# Substitutions in an antibody against ASZ1

The site on this target posed a mixed chemical problem. Aromatic side chains, which are costly to leave in water, lay among acids, lysines and glutamines, which are costly to bury without partners. The target was ASZ1 from Neognathae, possibly a single domain of that protein, and the binder was an antibody Fv.

Target sequence: MLQADKNEALKKALFRGDASLIEELLNSGISIETSFQFGWTPLMCAASVANFAVVRLLLDRGANACFEIDKYTVLMAACTAQASEENILNTVELLLSRNADPNLTCRY

Starting design: VH: QVQLVESGGGLVQPGGSLRLSCAASGLTFSYPISNWVRQAPGKGLEWVSVIIGSVPLYYADSVKGRFTISRHNSKNTLYLEMNSLRPEDTAVYYCARAEMIMFLAMDVWGQGTTVTVSS VL: DIQLTQSPSSLSASVGDRVTITCQASQDIGYNLNWYQQKPGKAPKLLIYDTSSLYTGVPSRFSASGSGTDFTFTISSLQPEDIATYYCQHLITQKHKESTFGGGTKVEIK

Backbone model:
Amino acid sequence: MLQADKNEALKKALFRGDASLIEELLNSGISIETSFQFGWTPLMCAASVANFAVVRLLLDRGANACFEIDKYTVLMAACTAQASEENILNTVELLLSRNADPNLTCRY
Amino acid sequence: QVQLVESGGGLVQPGGSLRLSCAASGLTFSYPISNWVRQAPGKGLEWVSVIIGSVPLYYADSVKGRFTISRHNSKNTLYLEMNSLRPEDTAVYYCARAEMIMFLAMDVWGQGTTVTVSS
Amino acid sequence: DIQLTQSPSSLSASVGDRVTITCQASQDIGYNLNWYQQKPGKAPKLLIYDTSSLYTGVPSRFSASGSGTDFTFTISSLQPEDIATYYCQHLITQKHKESTFGGGTKVEIK
Repeated sequence: MLQADKNEALKKALFRGDASLIEELLNSGISIETSFQFGWTPLMCAASVANFAVVRLLLDRGANACFEIDKYTVLMAACTAQASEENILNTVELLLSRNADPNLTCRY
Repeated sequence: QVQLVESGGGLVQPGGSLRLSCAASGLTFSYPISNWVRQAPGKGLEWVSVIIGSVPLYYADSVKGRFTISRHNSKNTLYLEMNSLRPEDTAVYYCARAEMIMFLAMDVWGQGTTVTVSS
Repeated sequence: DIQLTQSPSSLSASVGDRVTITCQASQDIGYNLNWYQQKPGKAPKLLIYDTSSLYTGVPSRFSASGSGTDFTFTISSLQPEDIATYYCQHLITQKHKESTFGGGTKVEIK
């Protein structure tokens, strides 16, 4: 499988919340800090859908909770997620517990 | 179902200003990526700008410094503030939305509002 | 800046014909290319995203493929309702902070 095909598969798995496939693809050698559209990382993609289990999986594997690009942070992505308030809150609390910067949250 | 309706187009003189609005109905926070795309008469599509949530990200070089994209969460409305307008800005302006999984693949479009910049 | 060159700029074909449109990017864009259909007087519609993924509700006669710089869009059996202009679109990346559209391909029935 070409590297671009693996990156596309990982992107789709992140937004779907397919933890098994995410782990398989990361174990195959895809960087935990690989870059997608807008320069987004896997952690930012998972945060944007407020999937607690996937965010935890990525953080446990060393994903950068303080990542930002063009002043858009992982916390901001979690705050904008289309999810229940409970899922958003749990995901934000998890990110903060792993050193995400609270001063960069919720820029609208 | 998400529906988008643009408004605020009209006739304006070169150097003038205009603010376009795009009202959304439905589950609009499921479409955090919002774009403006324009089409001059008889011409192709030209991407103008993108915003994620309320964070303006990027602009086409042709409009940088003159146009500002914004969004008000409480009003469920996307805006394009256009200043220092030129005749080449004459176009139908579309707002278009995308889900996060599709990034800039714009699956919901408005019907457009016409801006004419002419003496 | 990424430039997208669509070929041809226009074509005429008969109902039932296989129609092929190409889009060439000035630099390698991986799989970051979408296809839209625009009928006269209407807003564009998304047909295909991420190079080859068919959008929900789009007829299966539409397909696309490619990677890097060379992309192809195909209508396997042209129908009268497929009269439209078709556009490819490059997606924003961290390196390329603009999205661009190809110049369009106008498809007509003979």

All structures and binding outcomes here were predictions from modelled interfaces, and none was measured. Numbering runs sequentially along each chain, without an antibody numbering scheme. Binder residues are marked heavy or light, and unmarked residues belong to the target. Each step was made on the running best and compared with it.

## Step 1: heavy serine 30 to arginine, methionine 100 to valine and phenylalanine 103 to leucine; light histidine 96 to asparagine

The starting design had no reliable placement on the target, so these residues had no assignable contacts. Together, the substitutions were predicted to diminish binding. The variant's placement was also uncertain, leaving no structural explanation.

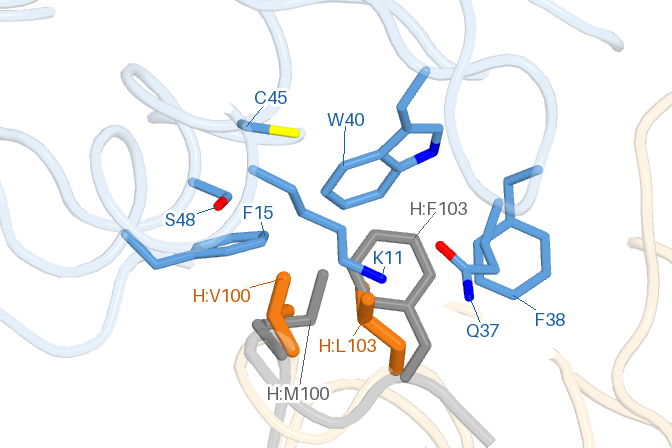
Heavy phenylalanine 103 to leucine and methionine 100 to valine near Phe15, Phe38 and Trp40, with old side chains gray, new ones orange and target residues blue. Only one of the repeated predictions is pictured each time, with dashes for its possible hydrogen bonds; the discussion ignores those that don't recur across predictions.

## Step 2: heavy phenylalanine 103 to leucine

Heavy Phe103, its partners still unknown, was now replaced alone. Predicted binding diminished, and the start remained the running best. The loss of aromatic surface may have mattered, but no dependable pose showed how.

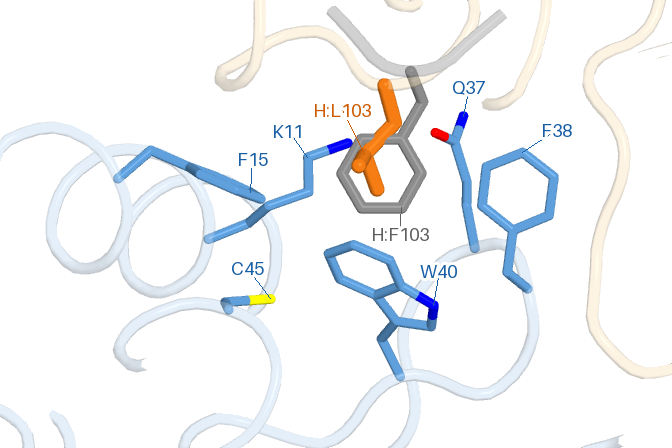
Heavy phenylalanine 103 to leucine, with Lys11, Phe15, Gln37 and Trp40.

## Step 3: heavy serine 30 to glycine, serine 54 to threonine and phenylalanine 103 to leucine; light glutamine 94 to arginine

None of these residues had established contacts. This set was also predicted to diminish binding, and its placement stayed unresolved. It included the leucine that had been unfavorable alone, so the other substitutions could not be judged.

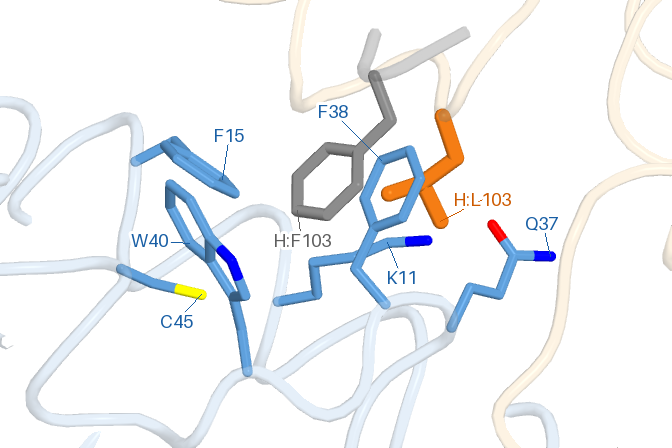
Heavy phenylalanine 103 to leucine, shown beside Phe15, Phe38 and Trp40.

## Step 4: light glutamine 94 to serine

Light Gln94, in CDR-L3, likewise had no known partner. The substitution was predicted to boost binding and became the running best. The antibody now had a credible placement, with light Ser94 grazing Ser35, Phe38, Gly39 and Ile69. A shorter side chain may have let the two surfaces approach.

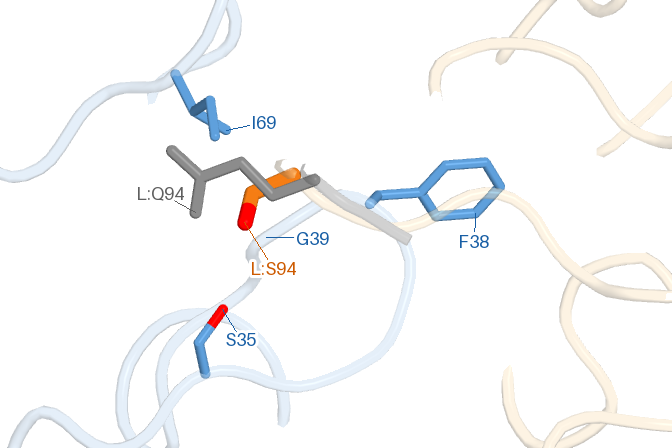
Light glutamine 94 to serine, with Ser35, Phe38, Gly39 and Ile69.

## Step 5: heavy tyrosine 31 to asparagine and leucine 104 to phenylalanine

Heavy Tyr31 had brushed Gln82, and heavy Leu104 had rested on Phe38. A boost in binding was predicted, and both substitutions were carried forward.

Heavy Phe104 lay against Gln37, Phe38 and Trp40, while heavy Asn31 had no lasting contact. The ring plausibly covered this aromatic patch better than leucine, though it was not tested alone. Elsewhere, light Tyr31 gained Glu8, while heavy Ile52, Ile101 and Phe103 lost contacts.

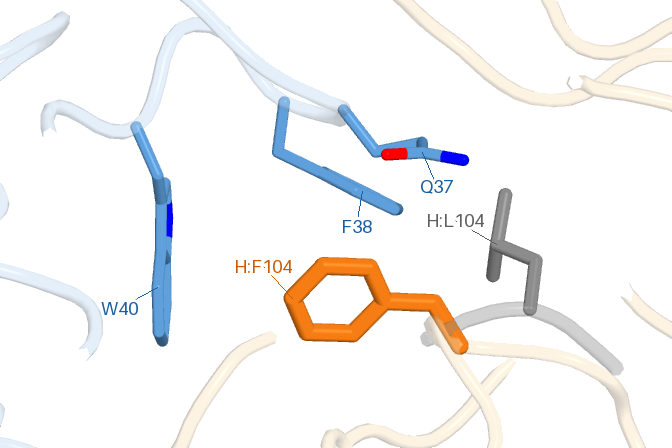
Heavy leucine 104 to phenylalanine, with Gln37, Phe38 and Trp40.

## Step 6: heavy valine 55 to glycine, methionine 100 to valine and isoleucine 101 to arginine; light asparagine 32 to glutamate

Heavy Val55 had touched Tyr72 and Met76, heavy Met100 had touched Phe15 and Ser48, and light Asn32 had met Gln37. Heavy Ile101 had no consistent partner. The combination was predicted to boost binding greatly, making it the running best.

Heavy Arg101 lay along Val49 and hydrogen-bonded to the Gln82 backbone, and heavy Val100 sat against Phe15 and Trp40. Heavy Gly55 left the interface, but heavy Pro56 took up Tyr72. Light Glu32 stayed on Gln37. Arginine's long stem and polar tip seemed suited to a spot offering both nonpolar surface and a backbone acceptor, although the credit could not be divided.

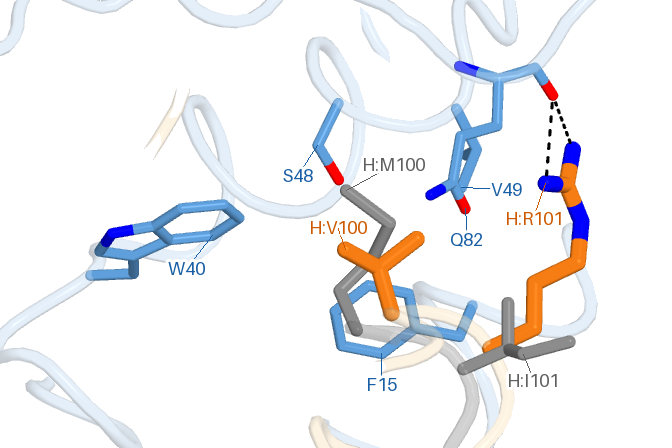
Heavy methionine 100 to valine and isoleucine 101 to arginine, with Phe15, Trp40, Val49 and Gln82.

## Step 7: heavy arginine 101 to tyrosine; light threonine 93 to serine

Heavy Arg101 had engaged Val49 and the Gln82 backbone, while light Thr93 had skimmed Phe38 and Gly39. Predicted binding diminished sharply. Heavy Tyr101 gave up both partners and only grazed Phe15, whereas light Ser93 behaved like the threonine. Losing the arginine was therefore the likelier cause.

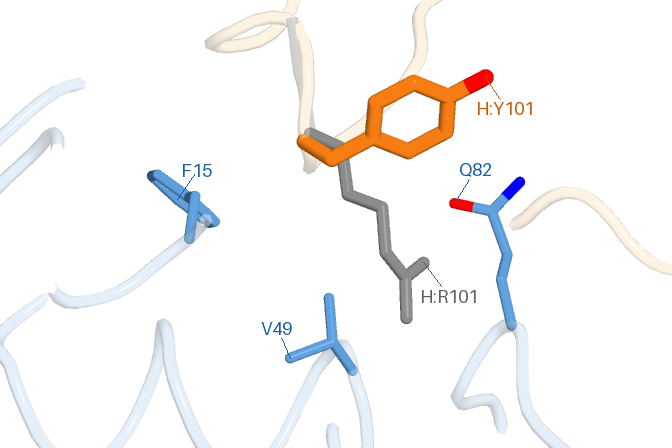
Heavy arginine 101 to tyrosine, with Phe15, Val49 and Gln82.

## Step 8: heavy asparagine 31 to phenylalanine and valine 100 to aspartate

Heavy Asn31 had been at the fringe of Gln82, and heavy Val100 against Phe15 and Trp40. The pair was predicted to diminish binding severely. Heavy Phe31 reached Thr80, but heavy Asp100 held no contact, and heavy Arg101 lost its hydrogen bond. A carboxylate probably fitted poorly among the aromatic rings and unsettled CDR-H3.

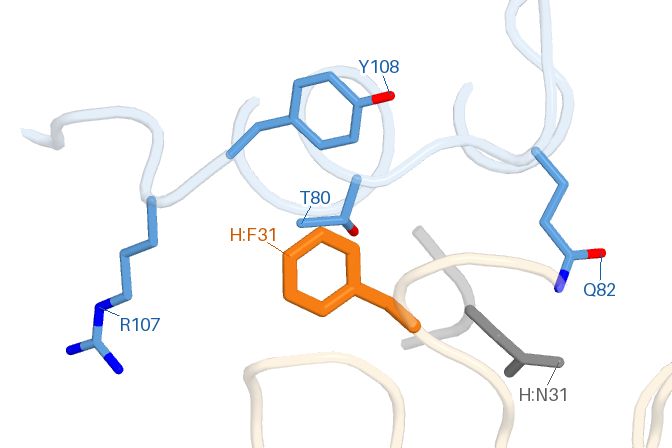
Heavy asparagine 31 to phenylalanine, with Thr80, Gln82, Arg107 and Tyr108.

## Step 9: heavy phenylalanine 104 to tyrosine; light serine 53 to tyrosine

Heavy Phe104 had covered Gln37, Phe38 and Trp40, and light Ser53 had no regular partner. These substitutions were predicted to diminish binding. Heavy Tyr104 kept the same neighbors, and light Tyr53 added a hydrogen bond to Lys12, so the contacts did not explain the loss. Burying a hydroxyl at heavy 104 was one possible cost.

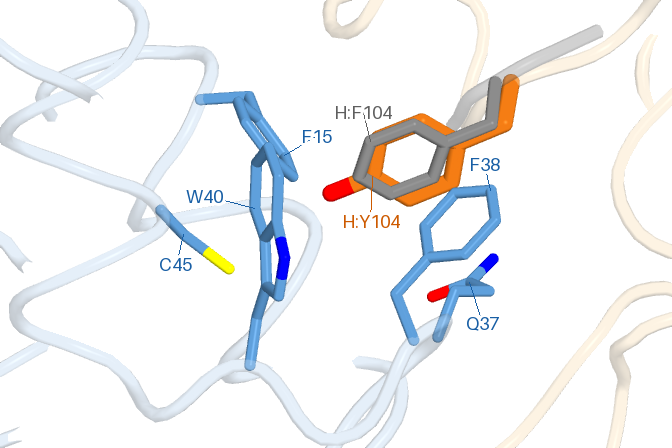
Heavy phenylalanine 104 to tyrosine, with Phe15, Gln37, Phe38 and Trp40.

## Step 10: light threonine 93 to serine

Light Thr93, in faint contact with Phe38 and Gly39, was changed alone. Predicted binding was essentially unchanged, and the running best stood. Light Ser93 remained marginal, suggesting that the methyl group contributed little. This strengthened the case that losing heavy Arg101 had driven the drop in step 7.

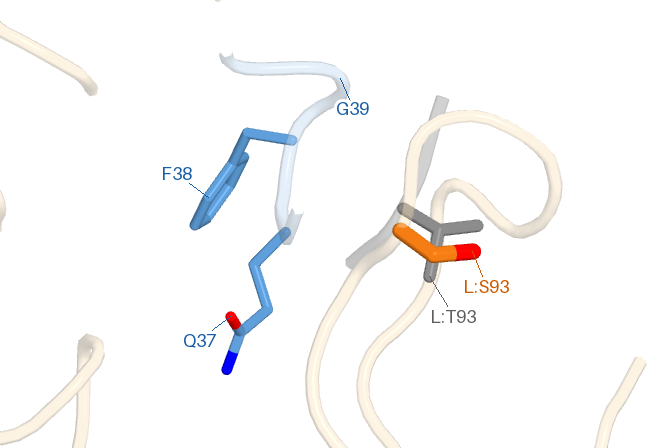
Light threonine 93 to serine, with Gln37, Phe38 and Gly39.

## Step 11: light tyrosine 31 to tryptophan and aspartate 50 to tyrosine

Light Tyr31 had hydrogen-bonded to Asp5 and rested on Glu8. Light Asp50 had formed a salt bridge with Lys11, despite lying near Glu8. The prediction was for greatly diminished binding.

Light Trp31 touched Ala4 and hydrogen-bonded to Glu8, and light Tyr50 spread over Glu8, Lys11 and Lys12. The original polar pairings vanished, as did a backbone hydrogen bond between light Ile92 and Phe38. Extra ring surface apparently could not replace them, even with light Glu32 now pairing with Lys11.

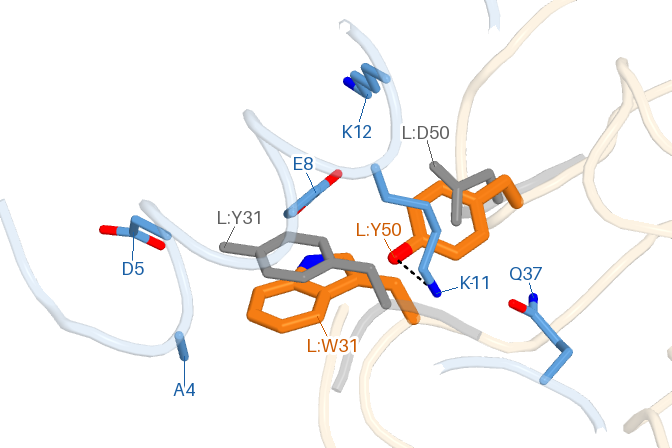
Light tyrosine 31 to tryptophan and aspartate 50 to tyrosine, with Asp5, Glu8, Lys11 and Lys12.

## Step 12: heavy tyrosine 58 to phenylalanine and phenylalanine 104 to histidine; light threonine 93 to isoleucine and serine 94 to tyrosine

Heavy Tyr58 had touched Phe38 and hydrogen-bonded to Asp70, and heavy Phe104 had covered Gln37, Phe38 and Trp40. Both light residues had lain loosely near Gly39. Binding was predicted to diminish.

Heavy Phe58, lacking the hydroxyl, only brushed Asp70, and heavy His104 put a more polar ring on the aromatic patch. Light Ile93 lost contact, and light Tyr94 grazed Phe36 and Gly39. Any of these could have contributed.

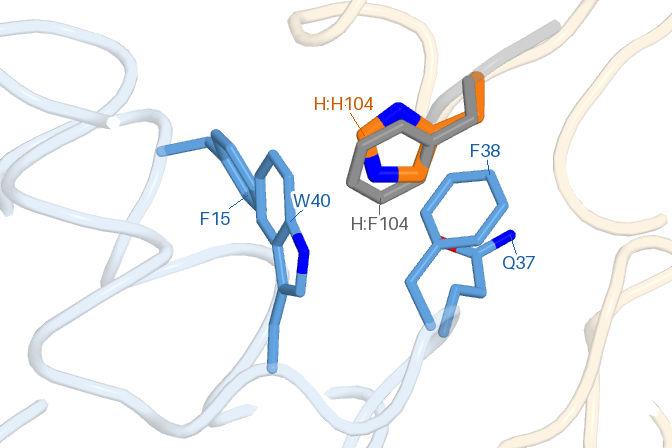
Heavy phenylalanine 104 to histidine, with Phe15, Gln37, Phe38 and Trp40.

## Step 13: heavy asparagine 31 to glutamine and valine 100 to phenylalanine

Heavy Asn31 had been just within reach of Gln82, and heavy Val100 had sat on Phe15 and Trp40. Diminished binding was predicted. Heavy Gln31 found no partner, while heavy Phe100 met Leu14, Phe15 and Cys45 but left Trp40. Heavy Tyr58 and light Lys97 lost contacts with Asp70, hinting that the bulkier ring had shifted the antibody.

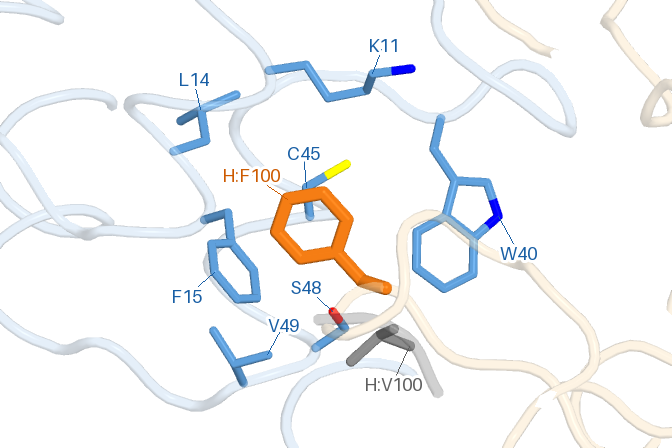
Heavy valine 100 to phenylalanine, with Leu14, Phe15, Trp40 and Cys45.

## Step 14: light leucine 91 to threonine and isoleucine 92 to serine

Light Leu91 had leaned on Gln37, and light Ile92 had lain against Phe38 with a hydrogen bond between their backbones. The pair was predicted to boost binding and gave a new running best.

Light Thr91 hydrogen-bonded to Gln37, as did the backbone of heavy Phe103. Light Ser92 still touched Phe38, though without the backbone bond. Supplying the glutamine's amide with polar partners was a plausible source of the gain, but neither substitution was tested separately.

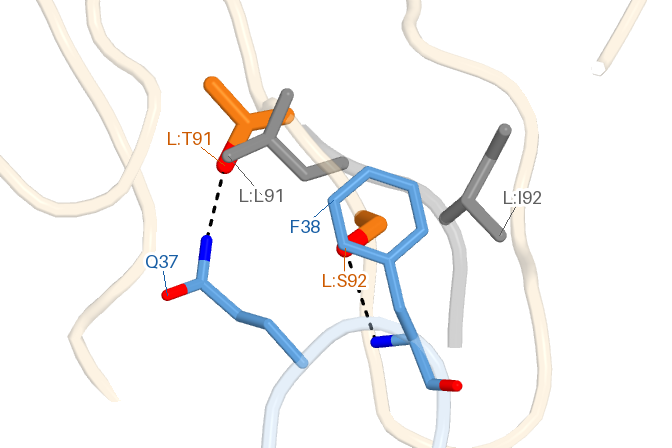
Light leucine 91 to threonine and isoleucine 92 to serine, with Gln37 and Phe38.

## Step 15: light tyrosine 31 to leucine and aspartate 50 to arginine

Light Tyr31 had bonded to Asp5 and touched Glu8, and light Asp50 now bridged Lys11 and Lys12. These substitutions diminished predicted binding. Light Leu31 kept only Glu8. Light Arg50 formed a salt bridge with Glu8 but placed positive charge beside Lys11. Pairing with the lysines may have been worth more, although the lost Asp5 bond confounded the comparison.

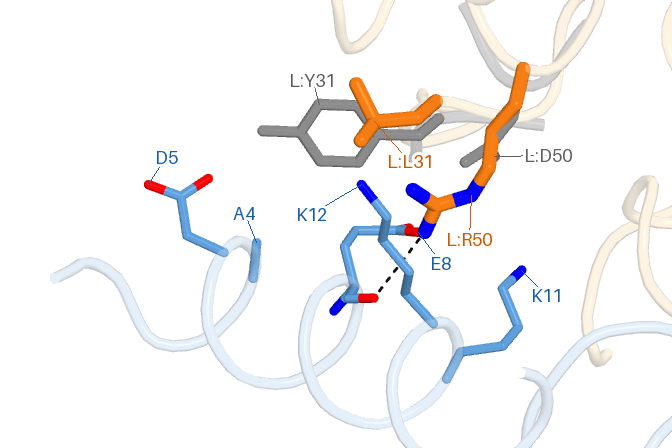
Light tyrosine 31 to leucine and aspartate 50 to arginine, with Asp5, Glu8, Lys11 and Lys12.

## Step 16: heavy serine 30 to arginine

Heavy Ser30 had made no persistent contact. The substitution was predicted to leave binding about the same and was not kept. Heavy Arg30 formed a salt bridge with Glu85, but a peripheral ion pair may only have repaid the cost of displacing water and ordering the side chain.

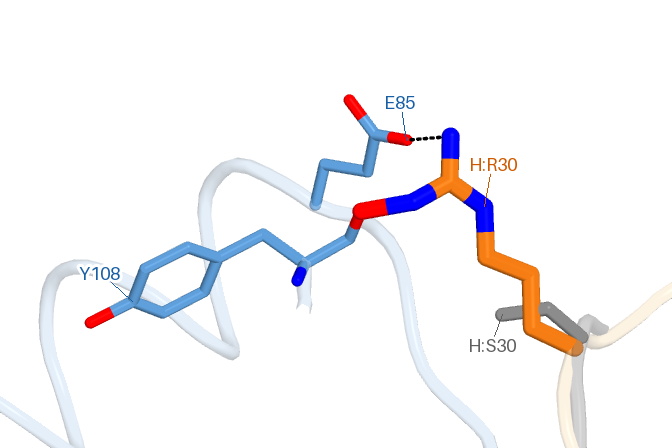
Heavy serine 30 to arginine, with Glu85 and Tyr108.

## Step 17: heavy phenylalanine 29 to valine; light tyrosine 31 to proline

Heavy Phe29 had rested on Gln82 and Ala83, and light Tyr31 had engaged Asp5 and Glu8. Predicted binding diminished. Heavy Val29 no longer reached Ala83, and light Pro31 touched Glu8 without bonding to Asp5. Either loss of reach could have been responsible.

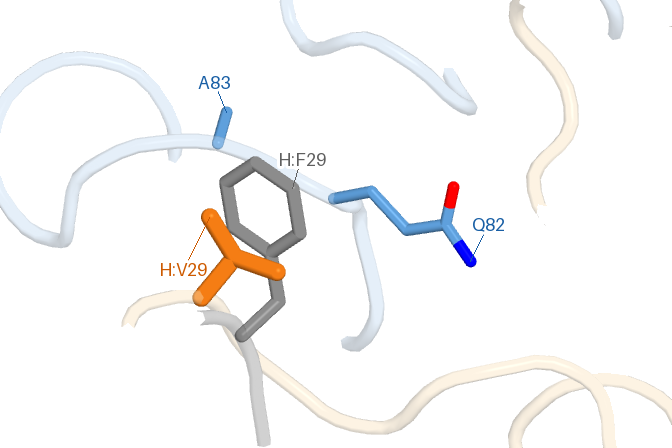
Heavy phenylalanine 29 to valine, with Gln82 and Ala83.

## Step 18: heavy tyrosine 58 to histidine and phenylalanine 103 to methionine; light serine 92 to tryptophan and serine 94 to methionine

Heavy Tyr58 had engaged Phe38 and Asp70. Heavy Phe103 had lain across Lys11, Lys12 and Phe15, its backbone bonded to Gln37. Light Ser92 had touched Phe38, and light Ser94 had touched Ser35. The set was predicted to diminish binding by a wide margin.

Heavy His58 lost Asp70, and heavy Met103 kept its side-chain neighbors but lost the Gln37 bond. Light Trp92 gained a backbone bond to Gln37, while light Met94 stayed on Ser35. Heavy Phe29 and Asn31 also lost contacts, suggesting a wider shift that could not be assigned to one substitution.

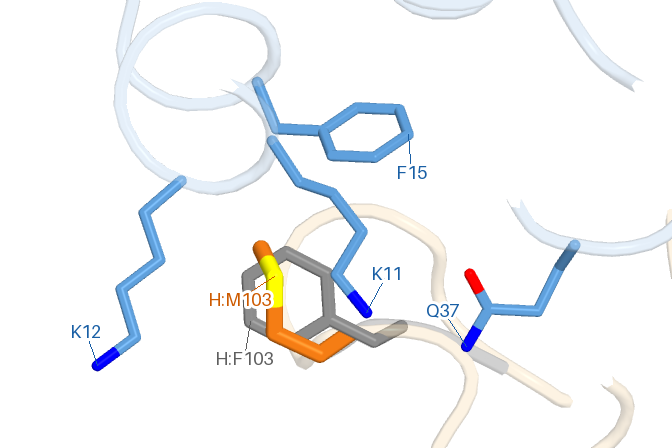
Heavy phenylalanine 103 to methionine, with Lys11, Lys12, Phe15 and Gln37.

## The resulting design and the target's preferences

The best design overall came from step 14 and carried the substitutions of steps 4, 5, 6 and 14. It had a confidently modelled interface and was predicted to bind far better than the start.

Final design: VH: QVQLVESGGGLVQPGGSLRLSCAASGLTFSNPISNWVRQAPGKGLEWVSVIIGSGPLYYADSVKGRFTISRHNSKNTLYLEMNSLRPEDTAVYYCARAEVRMFFAMDVWGQGTTVTVSS VL: DIQLTQSPSSLSASVGDRVTITCQASQDIGYELNWYQQKPGKAPKLLIYDTSSLYTGVPSRFSASGSGTDFTFTISSLQPEDIATYYCQHTSTSKHKESTFGGGTKVEIK

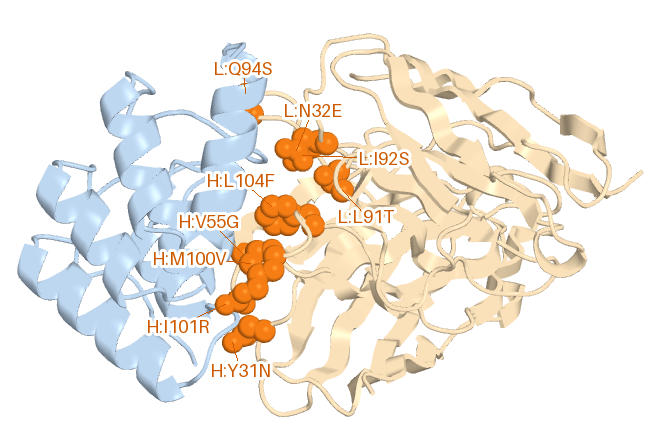
The final complex, with the target pale blue, the binder pale orange and the side chains that differ from the start as orange spheres.

The predictions favored nonpolar cover for Phe15, Phe38 and Trp40, supplied by phenylalanines at heavy 103 and 104, a compact valine at heavy 100 and isoleucine at heavy 52. Around this core they favored specific polar partners: heavy Arg101 for the Gln82 backbone, heavy Tyr58 for Asp70, light Thr91 for Gln37, light Tyr31 for Asp5, and acids at light 32 and 50 facing the lysines. Small serines suited light 92 and 94, and heavy Phe29 covered Gln82 and Ala83.

The predictions disfavored leucine at heavy 103 and tyrosine at heavy 101. With less certainty, because these changes came in groups, they also disfavored charge or bulk at heavy 100, polar rings at heavy 104, large side chains at light 92 and 94, and replacing heavy Tyr58, light Tyr31 or light Asp50. An added salt bridge at the rim brought no predicted gain, and new contacts did not make up for losing these established polar partners.